# Designing an antibody Fv against mouse cystatin-D

The target is cystatin-D from Mus musculus: KQVVLGGVEPADPKDKEVQKVVKFAVRTYNDMDNDLYLSKPIRLMSASQQVVAGKNYYLKIELGRTTCTKTESNLVDCPFNEQPDQQKRVICNFQINVAPWLNKMSMTNFNCYNF

The starting Fv, with each chain numbered sequentially: VH: EVQLVESGGGLVQPGGSLRLSCAASGFTFSDYYMNWVRQAPGKGLEWVGEIRLKIYGGTTHYAESVKGRFTISRDDSKNSLYLQMNSLKTEDTAVYYCARDANDYPGYPFGDHGLDPWGQGTTVTVSS VL: DIVMTQTPLSLSVTPGQPASISCKSSQSVDENEFYIALNWVLQKPGQSPQRLIYEASKRSSGVPDRFSGSGSGTDFTLKISRVEAEDVGVYYCMQDEDLPTFGQGTKLEIK

Predicted structure:
């Protein structure tokens, strides 16, 4: 029997699950990115969700390079680097699946571009 | 100019009902979460409740002290926020403010924060 | 609910002197890991409340730089480097990490 998929609907950024998914996306970006510096989000440009087997989240996030190195692993009080020649900003599209019965989040698609 | 103007306050007996309105102007009302905050005479500020965006189903949340008695609603076509107060008690006597969440969709949670602006307030007196 | 506790509850200051107000929360207000959900609100006599500081340390538009906020986790401070007559009013801290709650308020007066 076919599983009926829900439509893609806006995801409320105030929801705790949405915030956990955003946090996961940012941590995954920093883990995969080769920059020496941590990036943190500037804007959550869009957030959508879709009922599947579990839930898919579709996030578009603008991230900016900070002054903090990844070896410090500390984002608290980590300002954006505002020196014009050291600024770096990217926009990333993330697709994340949440499988609550497995207590698991997975990055299923991910692409970023500079602008 | 961003403005919030409350109305509908007055004198009501315990057990009565009253409906407050907040008229918004100068911003895209449908993009902002909205709040009610009250202040009893000589006392501090107390958050009453919030209403979120219609695109998120217009979900509401309330302080425990008013849950089950107060209902927040919004009409985005009229740029208006409402507070329906039922089963009023003397401790509900206060100035009631509407306040905008400073952040808009899609800026949240990284954009602006806090409650900004606040309305001028409307006074509710619950007394026999 | 997250309880916000302010000290002192009342403050009388000679003009030109500094002032400091403490706010403590019963739980951390930076668990979201994106921003510090701590705000300061000023209510001048006879006026509506107005946002003063958000994200613990960011001044709202038009707020003079003699106002500064600091802190993290559960301990926060608002400082006024040189108090002026226009600063009279009641200062509230507010958290919005969860459903918003306010401190009791600190009344600032001029001696």
């Amino acid at each position: 029997k076919q599983v009926v998929l829900g439509g893609v609907e806006p995801a409320d950024p105030k929801d705790k699950e949405v915030q956990k998914v955003v946090k996961f996306a940012v941590r995954t970006y920093n883990d995969m990115d080769n920059d020496l510096y941590l990036s943190k989000p500037i804007r959550l440009m869009s957030a959508s969700q879709q009922v599947v087997a579990g839930k898919n989240y579709y996030l578009k996030i603008e991230l900016g390079r900070t002054t903090c190195t990844k070896t410090e692993s500390n984002l608290v009080d980590c300002p954006f680097n505002e020196q014009p020649d050291q600024q770096k900003r990217v926009i990333c599209n993330f697709q994340i699946n949440v499988a609550p019965w497995l207590n698991k989040m997975s990055m299923t698609n991910f692409n970023c571009y500079n602008f | 100019e961003v403005q919030l103007v409350e109305s509908g306050g007055g004198l009501v007996q315990p057990g009565g009902s009253l409906r407050l309105s907040c008229a918004a102007s100068g911003f895209t009302f449908s993009d902002y979460y909205m709040n009610w905050v009250r202040q009893a005479p000589g006392k501090g500020l107390e958050w009453v409740g919030e209403i979120r965006l219609k695109i998120y189903g217009g979900t509401t949340h309330y302080a425990e002290s008013v849950k089950g008695r107060f209902t927040i609603s919004r009409d985005d076509s009229k740029n208006s926020l409402y507070l329906q107060m039922n089963s009023l008690k003397t401790e509900d006597t206060a100035v009631y403010y509407c306040a905008r969440d400073a952040n808009d969709y899609p800026g949240y949670p990284f954009g602006d924060h806090g409650l900004d602006p606040w309305g001028q307030g409307t006074t509710v007196t619950v007394s026999s | 609910d997250i309880v916000m506790t302010q000290t002192p509850l009342s403050l009388s200051v000679t003009p030109g002197q500094p002032a400091s107000i403490s706010c403590k929360s019963s739980q951390s207000v930076d668990e979201n890991e994106f921003y510090i959900a701590l705000n300061w609100v000023l209510q001048k006599p006879g006026q509506s409340p107005q946002r003063l500081i958000y994200e613990a340390s960011k001044r709202s538009s038009g707020v003079p730089d003699r106002f500064s906020g600091s802190g993290s986790g559960t301990d926060f401070t608002l400082k006024i480097s040189r108090v002026e007559a226009e600063d009279v009013g009641v200062y509230y801290c507010m958290q919005d990490e969860d459903l918003p709650t306010f401190g009791q308020g600190t009344k600032l007066e001029i001696k």

All structures and binding outcomes here are computed predictions, not measurements.

## The CDR-H3 loop and its neighbours

What happens when VH P109Y replaces a proline in CDR-H3?

The variant ranks better than the start and becomes the working design. Proline only grazes target Pro13 and Leu44, whereas tyrosine packs against Leu44. Nearby, VH Phe110 loses contact with target Val22 and Leu44. The gain may reflect the new packing, or a backbone freed from proline's constraint.

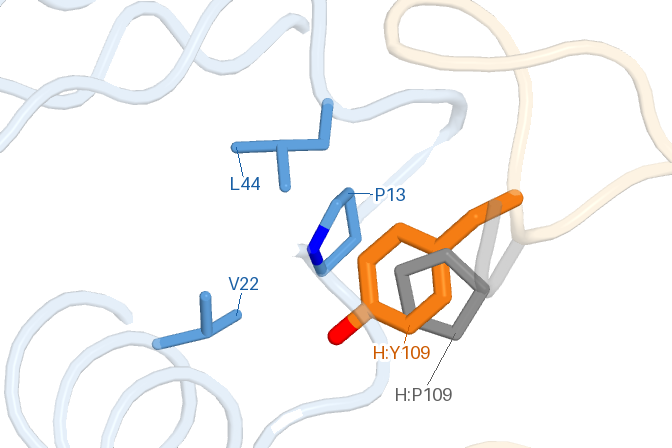
VH P109Y, with the old side chain in gray, the new one in orange, and target Pro13, Val22 and Leu44 in blue. Throughout, dashed lines are the polar contacts of just the one model drawn; the text counts only contacts that most of the models share.

How does the loop take two aspartates, VH G107D and Y109D?

This variant ranks higher, and both mutations are carried forward. VH Asp107 forms a salt bridge with target Arg43, while VH Asp109 gives up the tyrosine's packing on target Leu44. VH Tyr108 now rests on that leucine and takes over the backbone hydrogen bond that VH Gly107 made to it. This comparison alone cannot separate the two mutations.

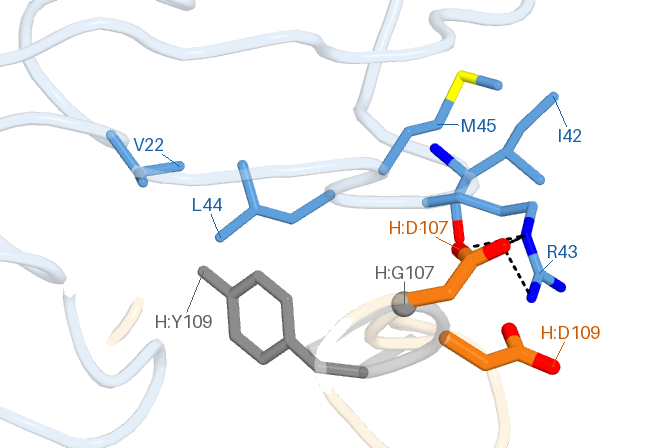
VH G107D and Y109D beside target Val22, Ile42, Arg43, Leu44 and Met45.

What about two leucines, VH P106L and F110L?

The result is a poorer predicted binder, so neither is kept. VH residue 106 stays at the margin of the interface. VH Leu110 retains the backbone hydrogen bond to target Ile42 but loses phenylalanine's packing on Val22, Ile42 and Leu44. Thinner coverage of this hydrophobic patch is a plausible cause, though the mutations come together.

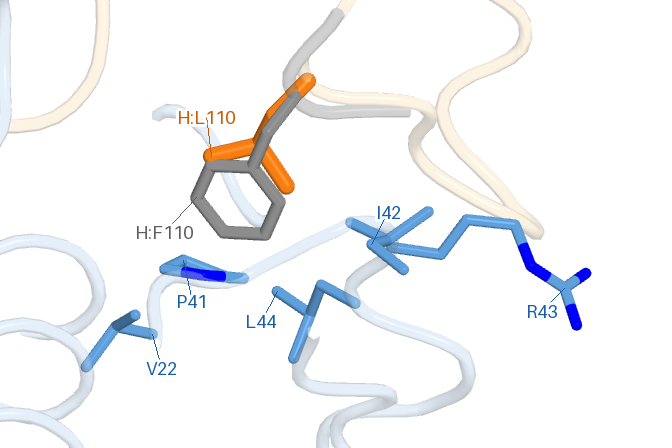
VH F110L among target Val22, Pro41, Ile42, Arg43 and Leu44.

Do VH G111S and VL D30S make a difference?

The ranking hardly moves, and the working design stands. VH Gly111 only brushes target Ile42, and serine there finds no steady partner. VL Ser30 sits more closely against target Val76 than aspartate did, with no evident net benefit.

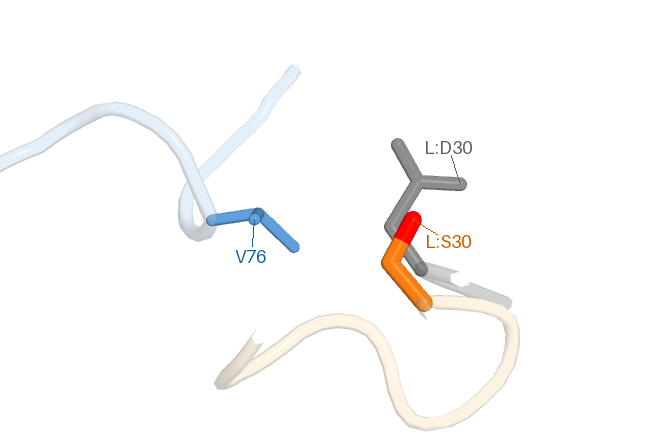
VL D30S next to target Val76.

What if VH D107G restores the original glycine?

It ranks about the same, and the working design keeps Asp107. Glycine loses both the packing and the salt bridge with target Arg43, so these appear dispensable. The earlier gain therefore points to VH Y109D. Since that aspartate scarcely meets the target, it may act through the shape of the loop.

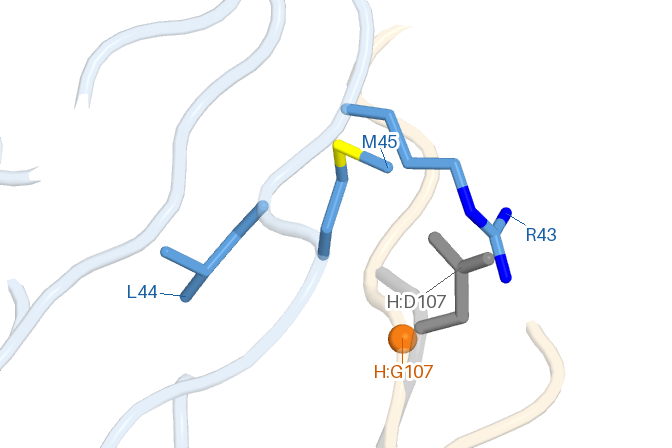
VH D107G near target Arg43, Leu44 and Met45.

How does another aspartate fare, introduced by VH Y108D?

It ranks far worse and is dropped. Tyrosine lies against target Pro13, Lys14 and Leu44, spanning a loop and a strand. Aspartate keeps the backbone hydrogen bond to Leu44 but packs only against Pro13, and VH Phe110 slips off target Val22 and Pro41. A short, charged side chain probably cannot replace a ring on this largely nonpolar surface.

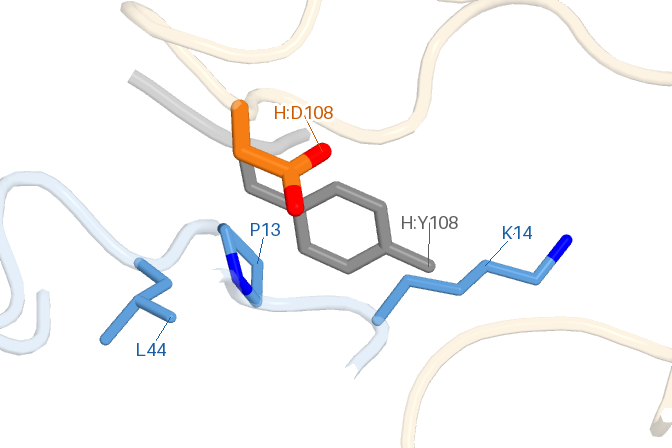
VH Y108D with target Pro13, Lys14 and Leu44.

## CDR-H1, CDR-H2 and CDR-L1

What comes of pairing VH Y56R with VL D30V?

The pair is expected to reduce affinity sharply and is set aside. VH Tyr56 lies along the target loop from Pro10 to Pro13, whereas arginine reaches only Asp12. VL Val30 packs against target Val76, which aspartate only skimmed. Aromatic rings sit well on prolines, so losing the tyrosine is the likelier cause, although it is not tested alone.

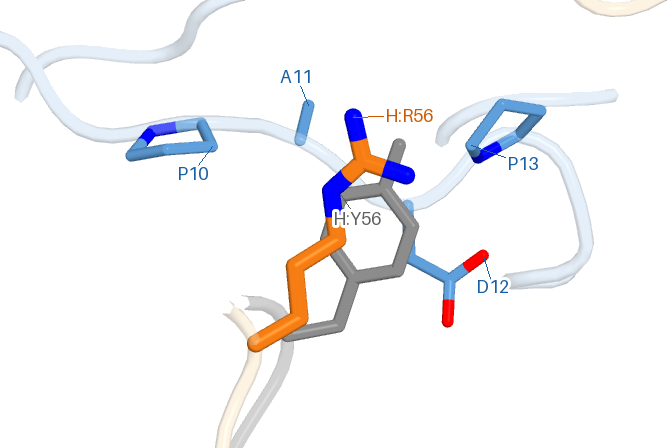
VH Y56R against target Pro10, Ala11, Asp12 and Pro13.

And VH Y33W together with VL E31Q?

This variant ranks slightly lower and is not adopted. Tryptophan packs against target Pro13 and Lys14 but lacks the tyrosine's hydrogen bond to Asp12. VL residue 31 bonds to target Lys23 through its backbone either way. The missing hydrogen bond could explain the small decline, but either mutation may contribute.

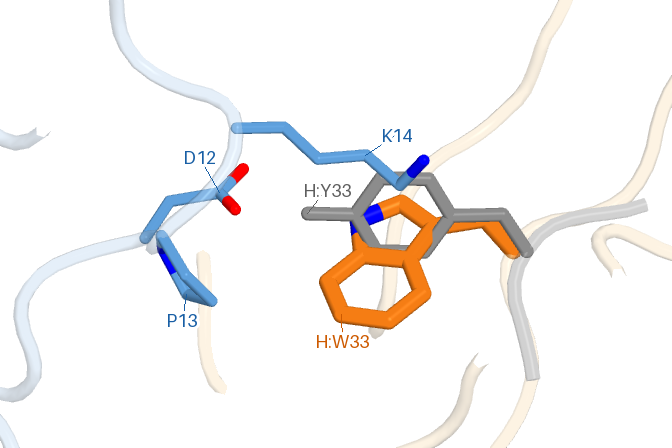
VH Y33W beside target Asp12, Pro13 and Lys14.

What is the effect of VH R52Y with VL F34V?

Together they are predicted to impair binding, so the working design is unchanged. VH Tyr52 touches target Asp12 and Lys14 but cannot reproduce arginine's salt bridge to Asp12. VL Val34 still reaches target Pro41, yet loses the helix residues Val22, Lys23 and Val26 that phenylalanine covered. Either the lost charge pair or the reduced packing could be responsible.

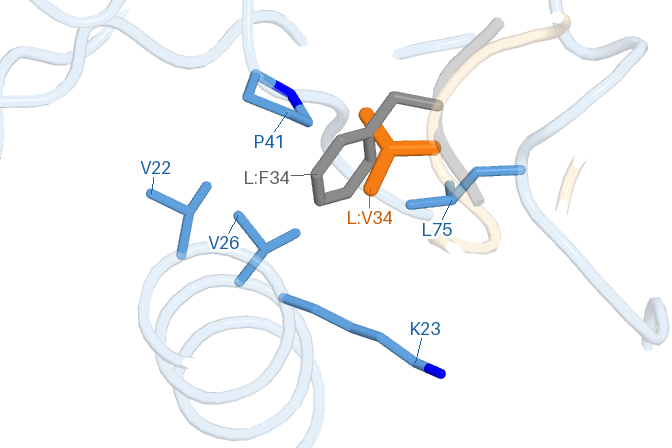
VL F34V with target Val22, Lys23, Val26, Pro41 and Leu75.

## CDR-H3 along the target strand

What does the branched side chain of VH F110I do?

Predicted binding is about unchanged, and phenylalanine stays. Isoleucine keeps the backbone hydrogen bond to target Ile42 and packs against Pro41, Ile42 and Arg43, while letting go of Val22 and Leu44. An aromatic ring thus seems unnecessary here, and losing those two contacts is unlikely by itself to explain the double-leucine result.

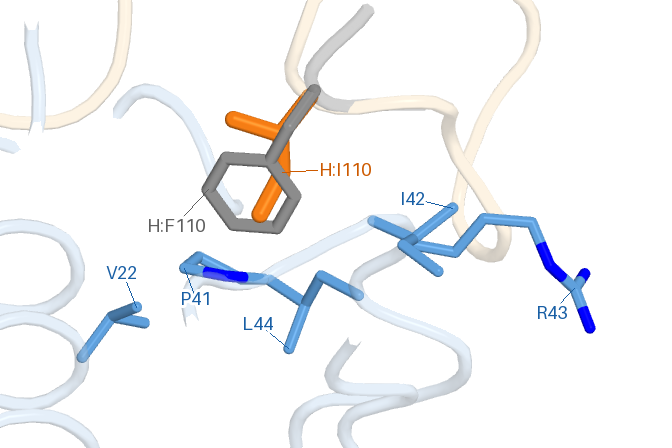
VH F110I among target Val22, Pro41, Ile42, Arg43 and Leu44.

How does VH P106L fare when paired with VH D109N?

The variant ranks slightly better, and both mutations enter the working design. Before and after, VH residue 106 only skims target Leu44 and Met45, as VH residue 109 does Ile42 and Arg43. Elsewhere, VH Ile55 gains contact with target Pro10, and VH Tyr108 parts from target Lys14. These contacts do not clearly explain the gain or assign it to either mutation.

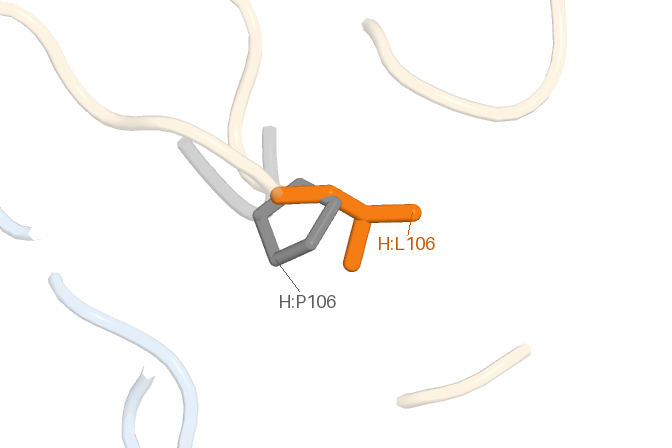
VH P106L, with no target residue close enough to be drawn.

What if VH F110Y adds a hydroxyl to the ring?

It makes a much poorer predicted binder and is discarded. The pose shifts: tyrosine leaves target Val22 and the Pro41 to Arg43 stretch, and hydrogen-bonds to the backbone of Pro13. The backbone hydrogen bonds to target Ile42 and Leu44 both disappear, as do salt bridges to Arg27 and Arg43. The original site probably cannot accommodate the added length and polarity.

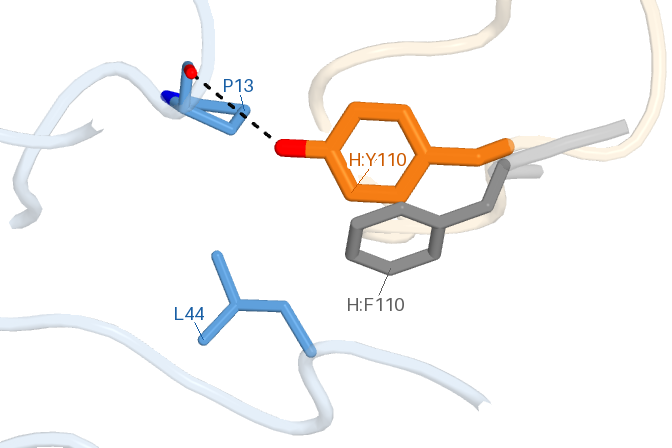
VH F110Y with target Pro13 and Leu44, the old binder laid onto the new pose.

Where do VH L106Y and Y108M leave the design?

It ranks lower, and neither mutation is retained. Tyrosine at VH 106 is as peripheral as leucine. VH Met108 preserves the backbone hydrogen bond to target Leu44 but loses the ring's packing on Pro13 and Leu44. Although two residues change, the parallel with VH Y108D suggests that the backbone bond alone is not enough.

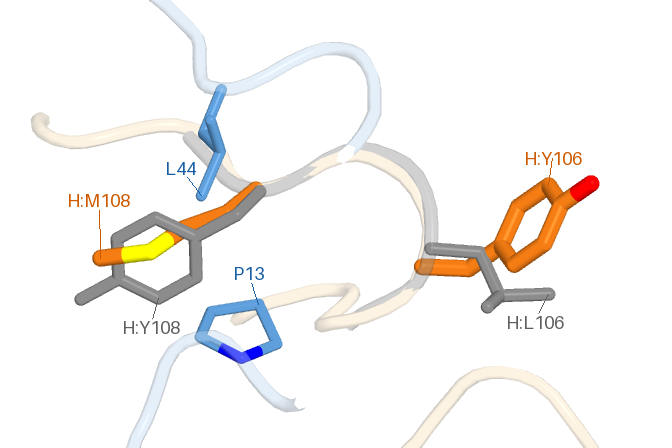
VH L106Y and Y108M near target Pro13 and Leu44.

## The target loop from Pro10 to Lys14

What happens when VH Y105G removes a whole side chain?

The variant ranks about level with the working design, which keeps its tyrosine. That ring packs against target Pro13 and Lys14, while glycine just brushes Pro13. New contacts, including a salt bridge from VH Asp101 to target Lys14, may compensate, or the ring may simply contribute little.

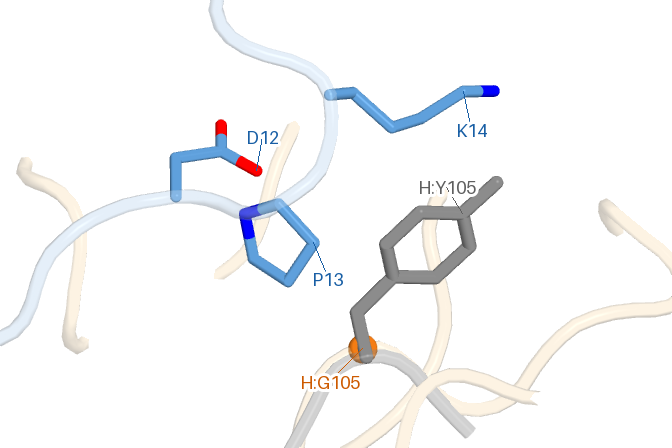
VH Y105G beside target Asp12, Pro13 and Lys14.

What about replacing two tyrosines through VH Y33E and Y56S?

This is predicted to impair binding severely, and the pair is rejected. In the working design, VH Tyr33 hydrogen-bonds to target Asp12 and rests on Lys14, while VH Tyr56 covers target Pro10 to Pro13. The variant cannot be placed reliably on the target, so its contacts are unknown. Lost ring packing and repulsion between glutamate and target Asp12 are both possible causes.

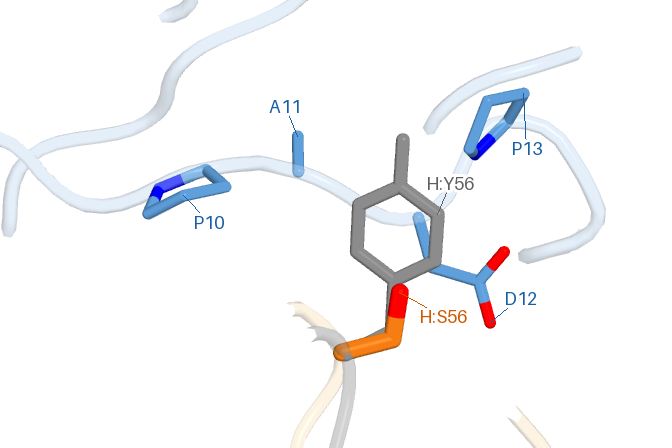
VH Y56S with target Pro10, Ala11, Asp12 and Pro13.

## The whole interface

The best design overall carries VH P106L, G107D and P109N relative to the start. It ranks far better than the starting Fv, and its interface is confidently predicted.

Its sequence is: VH: EVQLVESGGGLVQPGGSLRLSCAASGFTFSDYYMNWVRQAPGKGLEWVGEIRLKIYGGTTHYAESVKGRFTISRDDSKNSLYLQMNSLKTEDTAVYYCARDANDYLDYNFGDHGLDPWGQGTTVTVSS VL: DIVMTQTPLSLSVTPGQPASISCKSSQSVDENEFYIALNWVLQKPGQSPQRLIYEASKRSSGVPDRFSGSGSGTDFTLKISRVEAEDVGVYYCMQDEDLPTFGQGTKLEIK

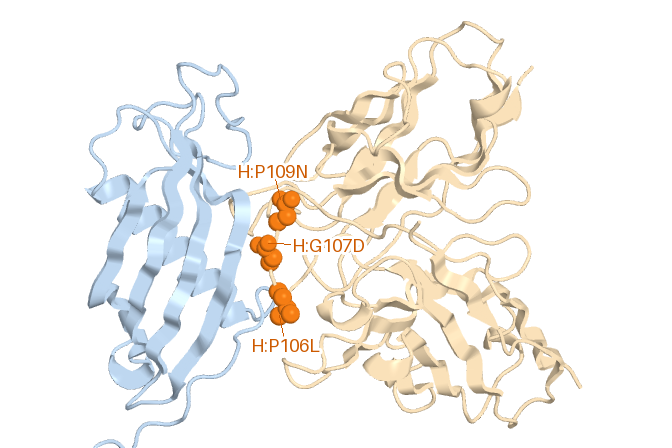
The final complex, with the target in pale blue, the binder in pale orange and side chains that differ from the start as orange spheres.

What does cystatin-D want from a binder?

The predictions favor a CDR-H3 whose backbone pairs with the target strand, VH 108 bonding to Leu44 and VH 110 to Ile42. VH 108 does best with tyrosine, which spans target Pro13 and Leu44. VH 110 suits a nonpolar side chain, either phenylalanine or isoleucine. Between them, small polar aspartate or asparagine at VH 109 features in the highest-ranking designs despite little direct contact.

Around this core, the predictions favor keeping VH Tyr56 along target Pro10 to Pro13, VH Tyr33 and Arg52 as polar partners for target Asp12, and VL Phe34 against the target helix. Those preferences rest on paired mutations and are less certain. The ring at VH 105 and the salt bridge from VH 107 appear optional.

The clearest things to avoid are aspartate at VH 108 and tyrosine at VH 110. Trading the rings at VH 33, VH 56 or VL 34 for small or charged side chains also looks unfavorable.